# Redesigning a nanobody against an Orientia integrase protein

Our target was a phage integrase central domain-containing protein from Orientia tsutsugamushi.

Target sequence: MRNRIKERERKANDITFKELCYKYIEEYAKIYTINWQKDAARIYNYGKLLFLKKIREIKRNDIEQIFNDISQDGKYATANQFLVTLSSIFNKAIKWELIDRNPTLRIDINTKCKQEKDV

Starting nanobody, numbered sequentially along the chain: QVQLQESGGGLVQAGGSLRLSCAASGNTSSIKIVGWYRQAPGKERELVASISSKGDTFYADSVKGRFTISRDNAKNTVYLQMNSLKPEDTAVYYCAASTERYPFFGRLDESDVDYWGQGTQVTVSS

Co-folded model of the target and the binder:
């Protein structure tokens, strides 16, 4: 009974990553952050592959692949910022009860990403 | 169904100005973002500017500070004011519209375009 009720609520709230990002920018970042445009640009530039996926279907490997591709281009600071932005988005999705788990967890543990400053 | 009618193209000297208009007709309530693409001979079509139904705008780096996109909801018309025109702005300019429910940052992605205008030529002479 309780698991069926929780599953029904999740199905009713199952949204695409594009919709989640839109909600994040409009309902959180525009209101509470100074540089929401940088978050928006990162999402558009690197997150488009995920846009049509339902947020519950996004796995750590999907995100890790994008992170690795950015890193292989030598853009280590950008890769770190992308991961931070995604982690923030998925943490808001947890607070909004749209998902149970942040799929960005443990990416830093496995591949240790060095932060570089672009000069 | 939506039709897009462009106007305002033509020949202008470098440093001059033009204003393009894109009038939409038909089932226009479904349109969430309108923009302008351009294609010069031998080049890929590129997004110039776009504006969402919420008023968010996007500009290509090559036109920032020179071009301004705006919308008149009463006329279902989107305008592109093009100032300080350069020979490299010479292209066919296409109005494009999308019904994408989540128009991200006012940026019209080409894969989201549902309707295209016929194009209008802009020629900037030196």

Every structure and binding effect you will meet here was predicted by computer, and none was measured in a laboratory.

## Glutamate 100 to tyrosine

We began in the binder's CDR3 loop, changing glutamate 100 to tyrosine. The variant's predicted grip on the target was looser than before. Glu100 had rested against the target's Lys18 and formed a salt bridge with it, which a neutral tyrosine cannot do. That may explain the setback, but this design had no reliable pose to inspect. We kept the starting sequence.

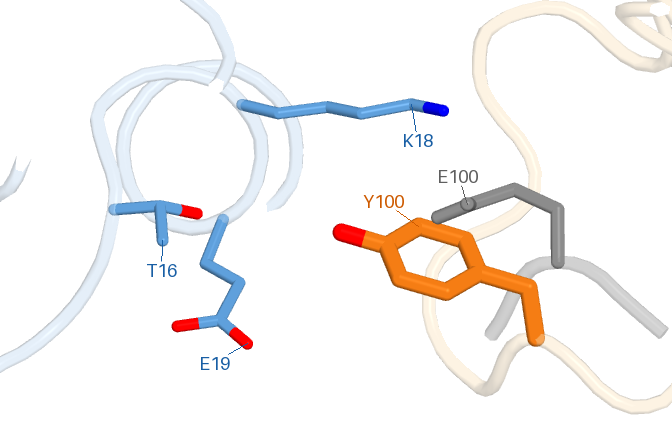
Glutamate 100 to tyrosine near Thr16, Lys18 and Glu19, with the old side chain gray, the new one orange and target residues blue. Only one of the repeated predictions is pictured each time, with dashes for its possible hydrogen bonds; the description keeps to bonds found in a majority of the models.

## Aspartate 112 to glutamate

Next came aspartate 112 to glutamate, also in CDR3. The prediction was that this might render the binder more potent than the starting design. Both acids formed a salt bridge with the target's Lys18, and glutamate's extra reach perhaps made the pairing easier. Yet the binder lost some contacts elsewhere, including Tyr102's hydrogen bond to the target's Glu19, so contacts alone did not explain the gain. This became the best design so far.

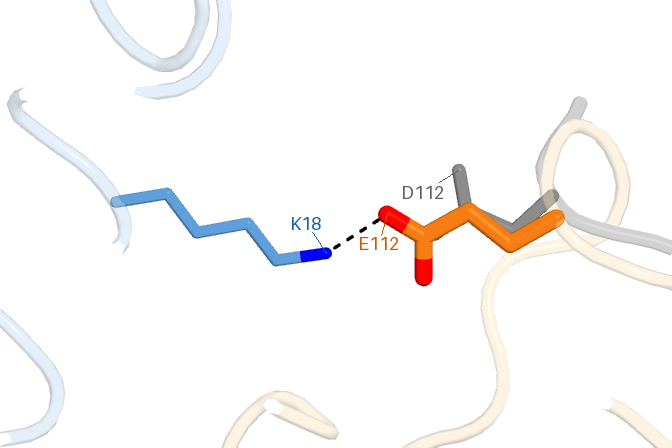
Aspartate 112 to glutamate beside the target's Lys18.

## Phenylalanine 105 to tyrosine, aspartate 109 to tyrosine

We then changed both phenylalanine 105 and aspartate 109 to tyrosine. Predicted affinity turned out lower. Phe105 had nestled against the target's Tyr22, Ile25, Trp36 and Ala40, while Asp109 paired with its Lys48. Removing that charge was a plausible cost, but with two mutations and no trustworthy pose, we could not assign blame. Neither was kept.

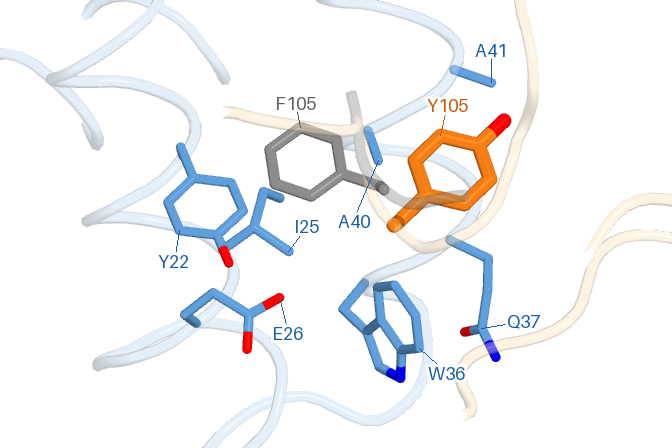
Phenylalanine 105 to tyrosine among target residues including Tyr22, Ile25, Trp36 and Ala40.

## Aspartate 56 to asparagine, aspartate 109 to glutamate

What about aspartate 56 to asparagine, in CDR2, together with aspartate 109 to glutamate? The computed effect on binding was detrimental. Asp56 had sat near the target's like-charged Glu26 while bridging to its Lys30, so a neutral amide would give up attraction along with repulsion. Glu109 retained the charge that had paired with the target's Lys48, on a longer arm. The pose was too uncertain to say more, and we dropped both.

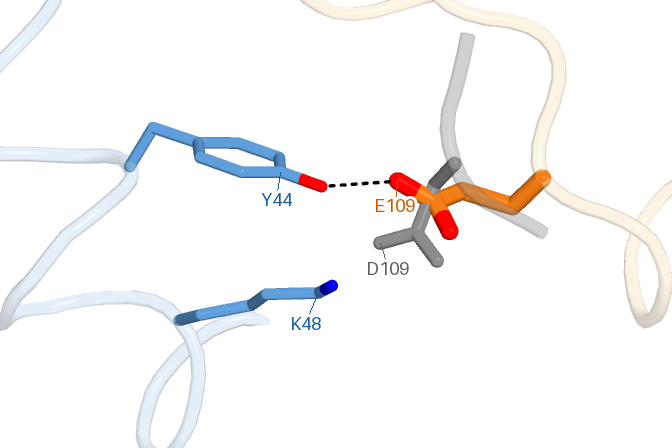
Aspartate 109 to glutamate near the target's Tyr44 and Lys48.

## Proline 103 to asparagine, phenylalanine 105 to tyrosine, aspartate 114 to asparagine

This design combined proline 103 to asparagine, phenylalanine 105 to tyrosine and aspartate 114 to asparagine. If I had to sum up the prediction in a word, it would be better, and by a wide margin.

Pro103 had only grazed the target's Tyr22, whereas Asn103 hydrogen-bonded to its Tyr44. The ring at binder position 105 shifted from the patch around the target's Ile25 and Trp36 to lie against Ala40, Ala41 and Tyr44. Position 114 made no lasting contact either way. Replacing the rigid proline may have let the loop settle differently, although no mutation could take sole credit. Notice that Tyr105 had also appeared in a losing design, so context mattered. We carried all three forward.

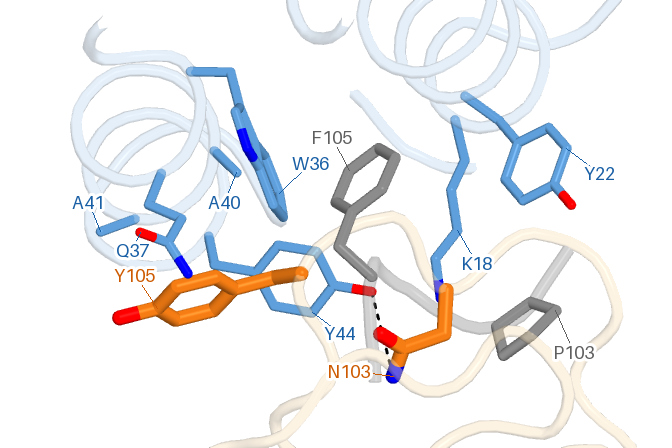
Phenylalanine 105 to tyrosine and proline 103 to asparagine, with target residues including Tyr22, Ala40, Ala41 and Tyr44.

## Glutamate 100 to aspartate, phenylalanine 104 to aspartate

Suppose the binder then acquired glutamate 100 to aspartate and phenylalanine 104 to aspartate. The complex was expected to be much less stable. Glu100 had paired with the target's Lys18, and Phe104 had filled a largely hydrophobic pocket between target helices, lined by residues including Cys21, Tyr22, Ile25, Ile43, Tyr44 and Phe51. Burying a charge there would be costly, making Asp104 my main suspect, though no dependable pose emerged. We discarded the pair.

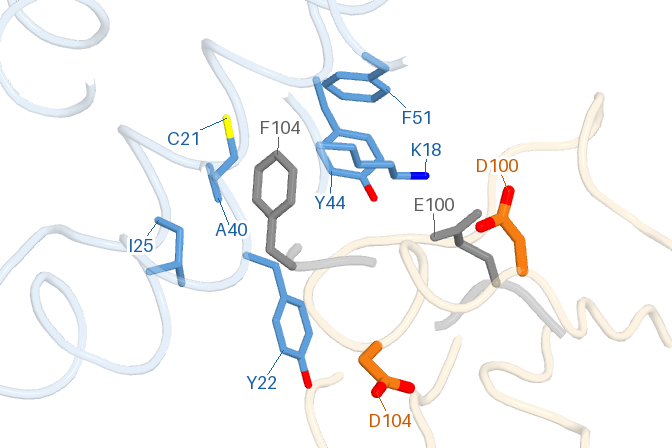
Phenylalanine 104 to aspartate and glutamate 100 to aspartate, laid onto the earlier design's pose near the target's Lys18, Cys21, Tyr22 and Phe51.

## Phenylalanine 104 to leucine, tyrosine 105 to isoleucine, arginine 107 to glutamate

Next we tried phenylalanine 104 to leucine, tyrosine 105 to isoleucine and arginine 107 to glutamate. The modelled grip was far looser than that of the best design so far. Leu104 stayed in the pocket but no longer reached the target's Lys18, Ile25, Ala40 or Tyr44, and Ile105 lost touch with Ala41. Glu107 lacked arginine's hydrogen bond to the target's Asn45, and the binder's Asp109 lost its bridge to Lys48. Smaller side chains apparently filled this surface poorly, though the charge reversal may also have hurt. We kept none.

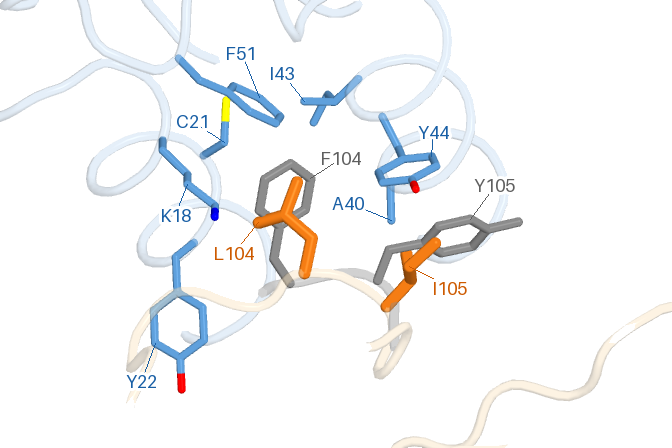
Phenylalanine 104 to leucine and tyrosine 105 to isoleucine, with target residues including Cys21, Ala40, Tyr44 and Phe51.

## Arginine 107 to glutamine, aspartate 109 to phenylalanine

Arginine 107 to glutamine with aspartate 109 to phenylalanine was predicted to leave the binder much less potent. Arg107 had touched the target's Tyr44 and bonded to Asn45, but Gln107 found no stable partner. Phe109 traded the salt bridge with the target's Lys48 for packing on Tyr44, and the binder's Asn103 lost its hydrogen bond. The new packing seemed poor compensation, and we set this design aside.

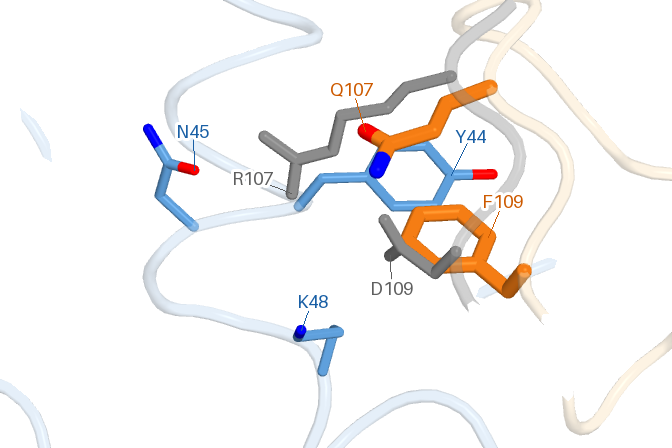
Aspartate 109 to phenylalanine and arginine 107 to glutamine near the target's Tyr44, Asn45 and Lys48.

## Arginine 107 to methionine

With arginine 107 to methionine on its own, computed affinity turned out far lower. Methionine removed a positive charge near the target's Lys48 and lay against Ala40, Ala41 and Tyr44, but gave up the hydrogen bond to Asn45. Meanwhile, the binder's Tyr105 picked up the target's Tyr22, Ile25 and Glu26, and Asp56 lost its bridge to Lys30. I inferred that arginine's long, polar side chain helped hold the loop in place. Arg107 stayed.

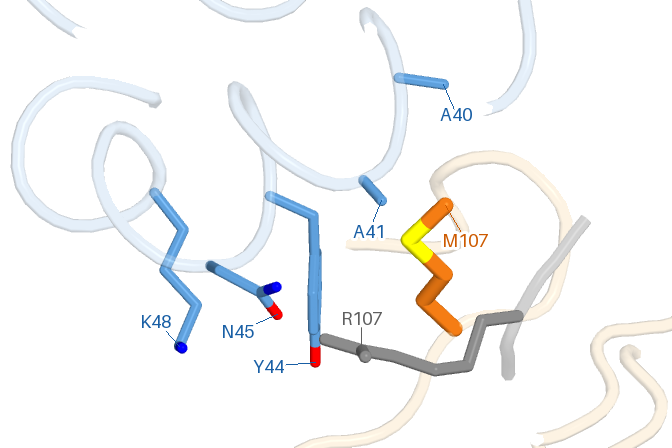
Arginine 107 to methionine beside the target's Ala40, Ala41, Tyr44, Asn45 and Lys48.

## Asparagine 103 to tryptophan, tyrosine 105 to tryptophan, arginine 107 to glutamine

Then we changed asparagine 103 and tyrosine 105 to tryptophan, and arginine 107 to glutamine. The predicted effect on binding was strongly detrimental. The original residues had all engaged the target's Tyr44. Two bulky rings may have crowded the loop, and losing arginine had already proved costly, but the model could not place this variant with confidence. We left it behind.

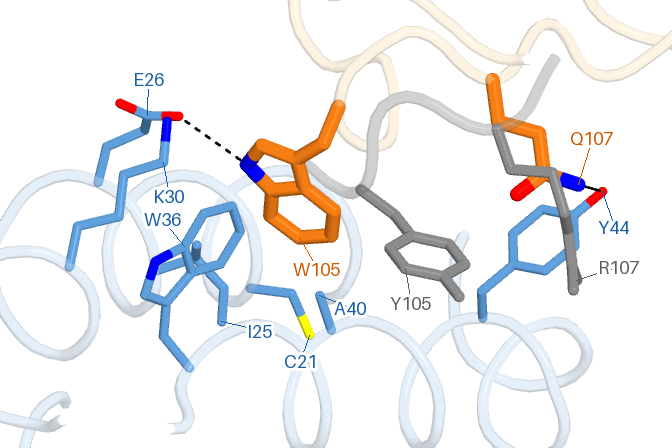
Tyrosine 105 to tryptophan and arginine 107 to glutamine, with target residues including Ile25, Trp36, Ala40 and Tyr44.

## Asparagine 103 to isoleucine, phenylalanine 104 to leucine, aspartate 109 to phenylalanine

How about asparagine 103 to isoleucine, phenylalanine 104 to leucine and aspartate 109 to phenylalanine? In a word, the forecast was worse, and greatly so. Ile103 merely brushed the target's Tyr22, with no hydrogen bond to Tyr44. Leu104 reached only Cys21, Tyr22 and Phe51 in the target's pocket. Phe109 leaned on the target's Tyr44 and Lys48 but could not form a salt bridge. Any of these losses could have contributed, and we kept none of the mutations.

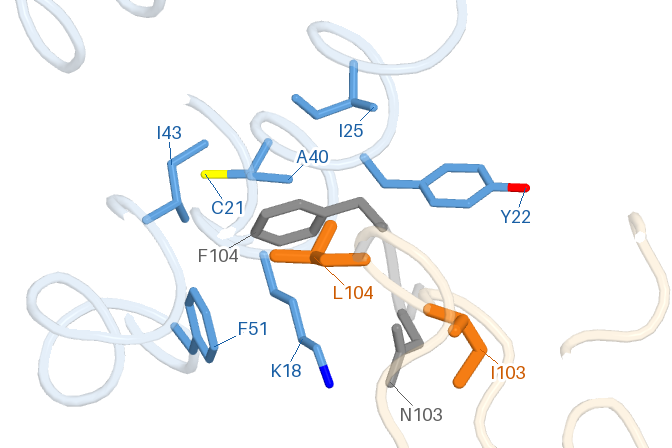
Phenylalanine 104 to leucine and asparagine 103 to isoleucine, with target residues including Cys21, Tyr22, Ile25 and Phe51.

## Glutamate 100 to aspartate, tyrosine 105 to phenylalanine

Assuming the binder took on glutamate 100 to aspartate and tyrosine 105 to phenylalanine, the complex was predicted to be less stable. Asp100 kept the salt bridge with the target's Lys18 but no longer packed against it. Phe105 touched the same target residues as tyrosine had: Ala40, Ala41 and Tyr44. Such small differences did not really explain the result. The best design so far stood.

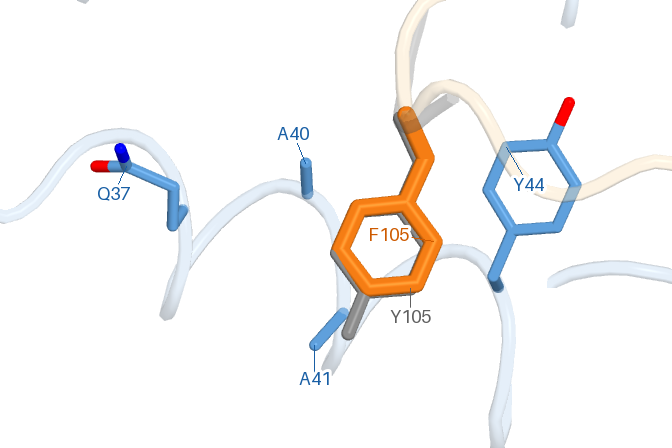
Tyrosine 105 to phenylalanine near the target's Gln37, Ala40, Ala41 and Tyr44.

## Glutamate 100 to aspartate, tyrosine 102 to leucine

We also paired glutamate 100 to aspartate with tyrosine 102 to leucine. This variant's predicted grip was tighter than before. Asp100 again bridged to the target's Lys18. Leu102 retained tyrosine's packing against Lys18, Glu19 and Tyr22, without the hydrogen bond to Glu19. Elsewhere, the binder's Phe104 gained a backbone hydrogen bond to the target's Tyr44, and Glu112 gained a salt bridge with Lys48. The smaller side chains perhaps let the loop seat more snugly, though neither was tested alone. Both joined the best design so far.

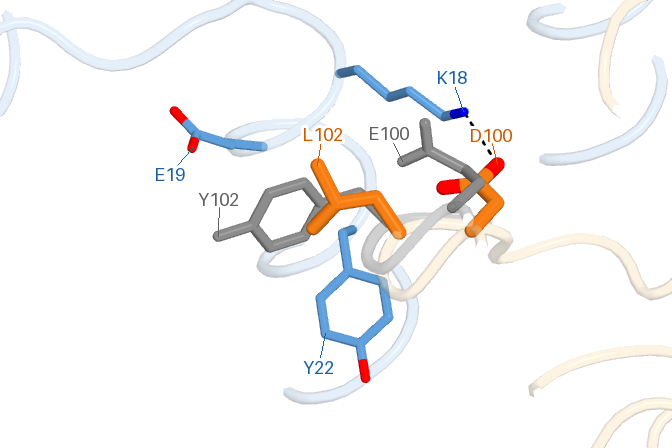
Tyrosine 102 to leucine and glutamate 100 to aspartate beside the target's Lys18, Glu19 and Tyr22.

## Arginine 101 to proline, arginine 107 to asparagine

Arginine 101 to proline with arginine 107 to asparagine looked likely, in the model, to make the binder far less potent. Position 101 only skimmed the target's Tyr22 in either form, although proline could have constrained the backbone. The shorter Asn107 rested on the target's Tyr44 instead of bonding to Asn45. The newly gained bonds from the binder's Phe104 and Glu112 also vanished, suggesting a disturbed loop. We retained both arginines.

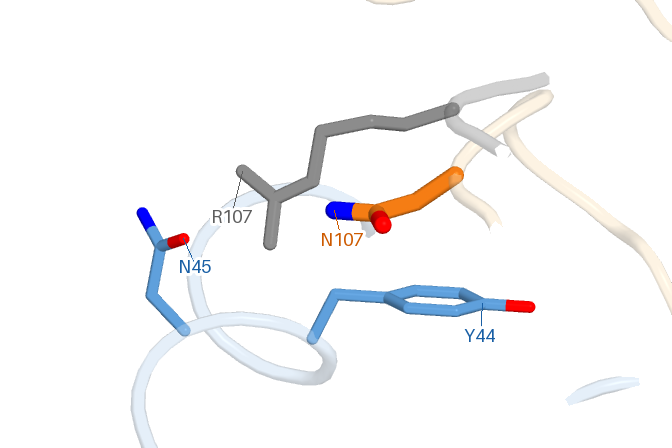
Arginine 107 to asparagine near the target's Tyr44 and Asn45.

## Lysine 54 to glutamine, arginine 107 to alanine, aspartate 109 to asparagine

With lysine 54 to glutamine, arginine 107 to alanine and aspartate 109 to asparagine, predicted affinity came out much lower. Lys54, in CDR2, had hydrogen-bonded to the target's Tyr22 and formed a salt bridge with Glu26. Arg107 and Asp109 had held the target's Asn45 and Lys48. Neutralizing all three probably removed too much polar anchoring, but there was no credible pose to check. These mutations were dropped.

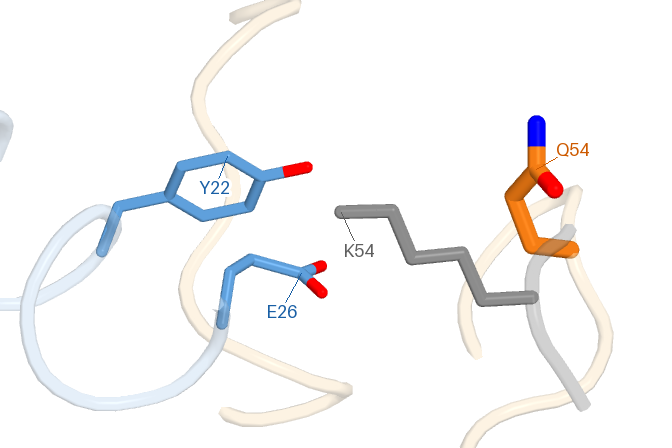
Lysine 54 to glutamine beside the target's Tyr22 and Glu26.

## What this target wants from a binder

The best design overall carried Asp100, Leu102, Asn103, Tyr105, Glu112 and Asn114. It was predicted to bind far better than the start, with a confidently modelled interface.

Final sequence: QVQLQESGGGLVQAGGSLRLSCAASGNTSSIKIVGWYRQAPGKERELVASISSKGDTFYADSVKGRFTISRDNAKNTVYLQMNSLKPEDTAVYYCAASTDRLNFYGRLDESEVNYWGQGTQVTVSS

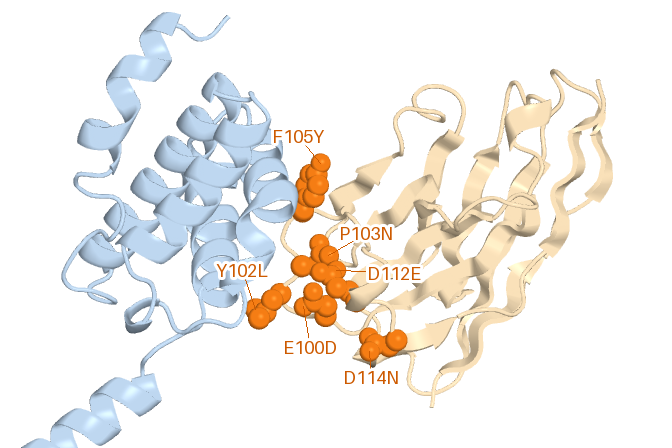
The whole final complex, with the target pale blue, the binder pale orange and side chains that differ from the start as orange spheres.

So what did the predictions favor? At the center, they favored an aromatic anchor, the binder's Phe104, filling the pocket between the target's helices. Beside it, Tyr105 covered the target's Ala40, Ala41 and Tyr44, and Leu102 lay against Lys18, Glu19 and Tyr22. Asparagine at binder position 103 came with the largest gain, though its own contribution remained uncertain.

Around that core, they favored complementary charges: the binder's Asp100 for the target's Lys18, Asp56 for Lys30, Asp109 and Glu112 for Lys48, and Lys54 for Glu26. They also favored Arg107 reaching to the target's Asn45.

As for what to avoid, single mutations argued against tyrosine at binder position 100 and methionine at 107. Every other design that replaced Arg107, or altered Phe104 or Asp109, also fared worse, although always with other mutations present. On these predictions, I would keep the pocket filled and avoid trading the surrounding salt bridges and hydrogen bonds for hydrophobic bulk.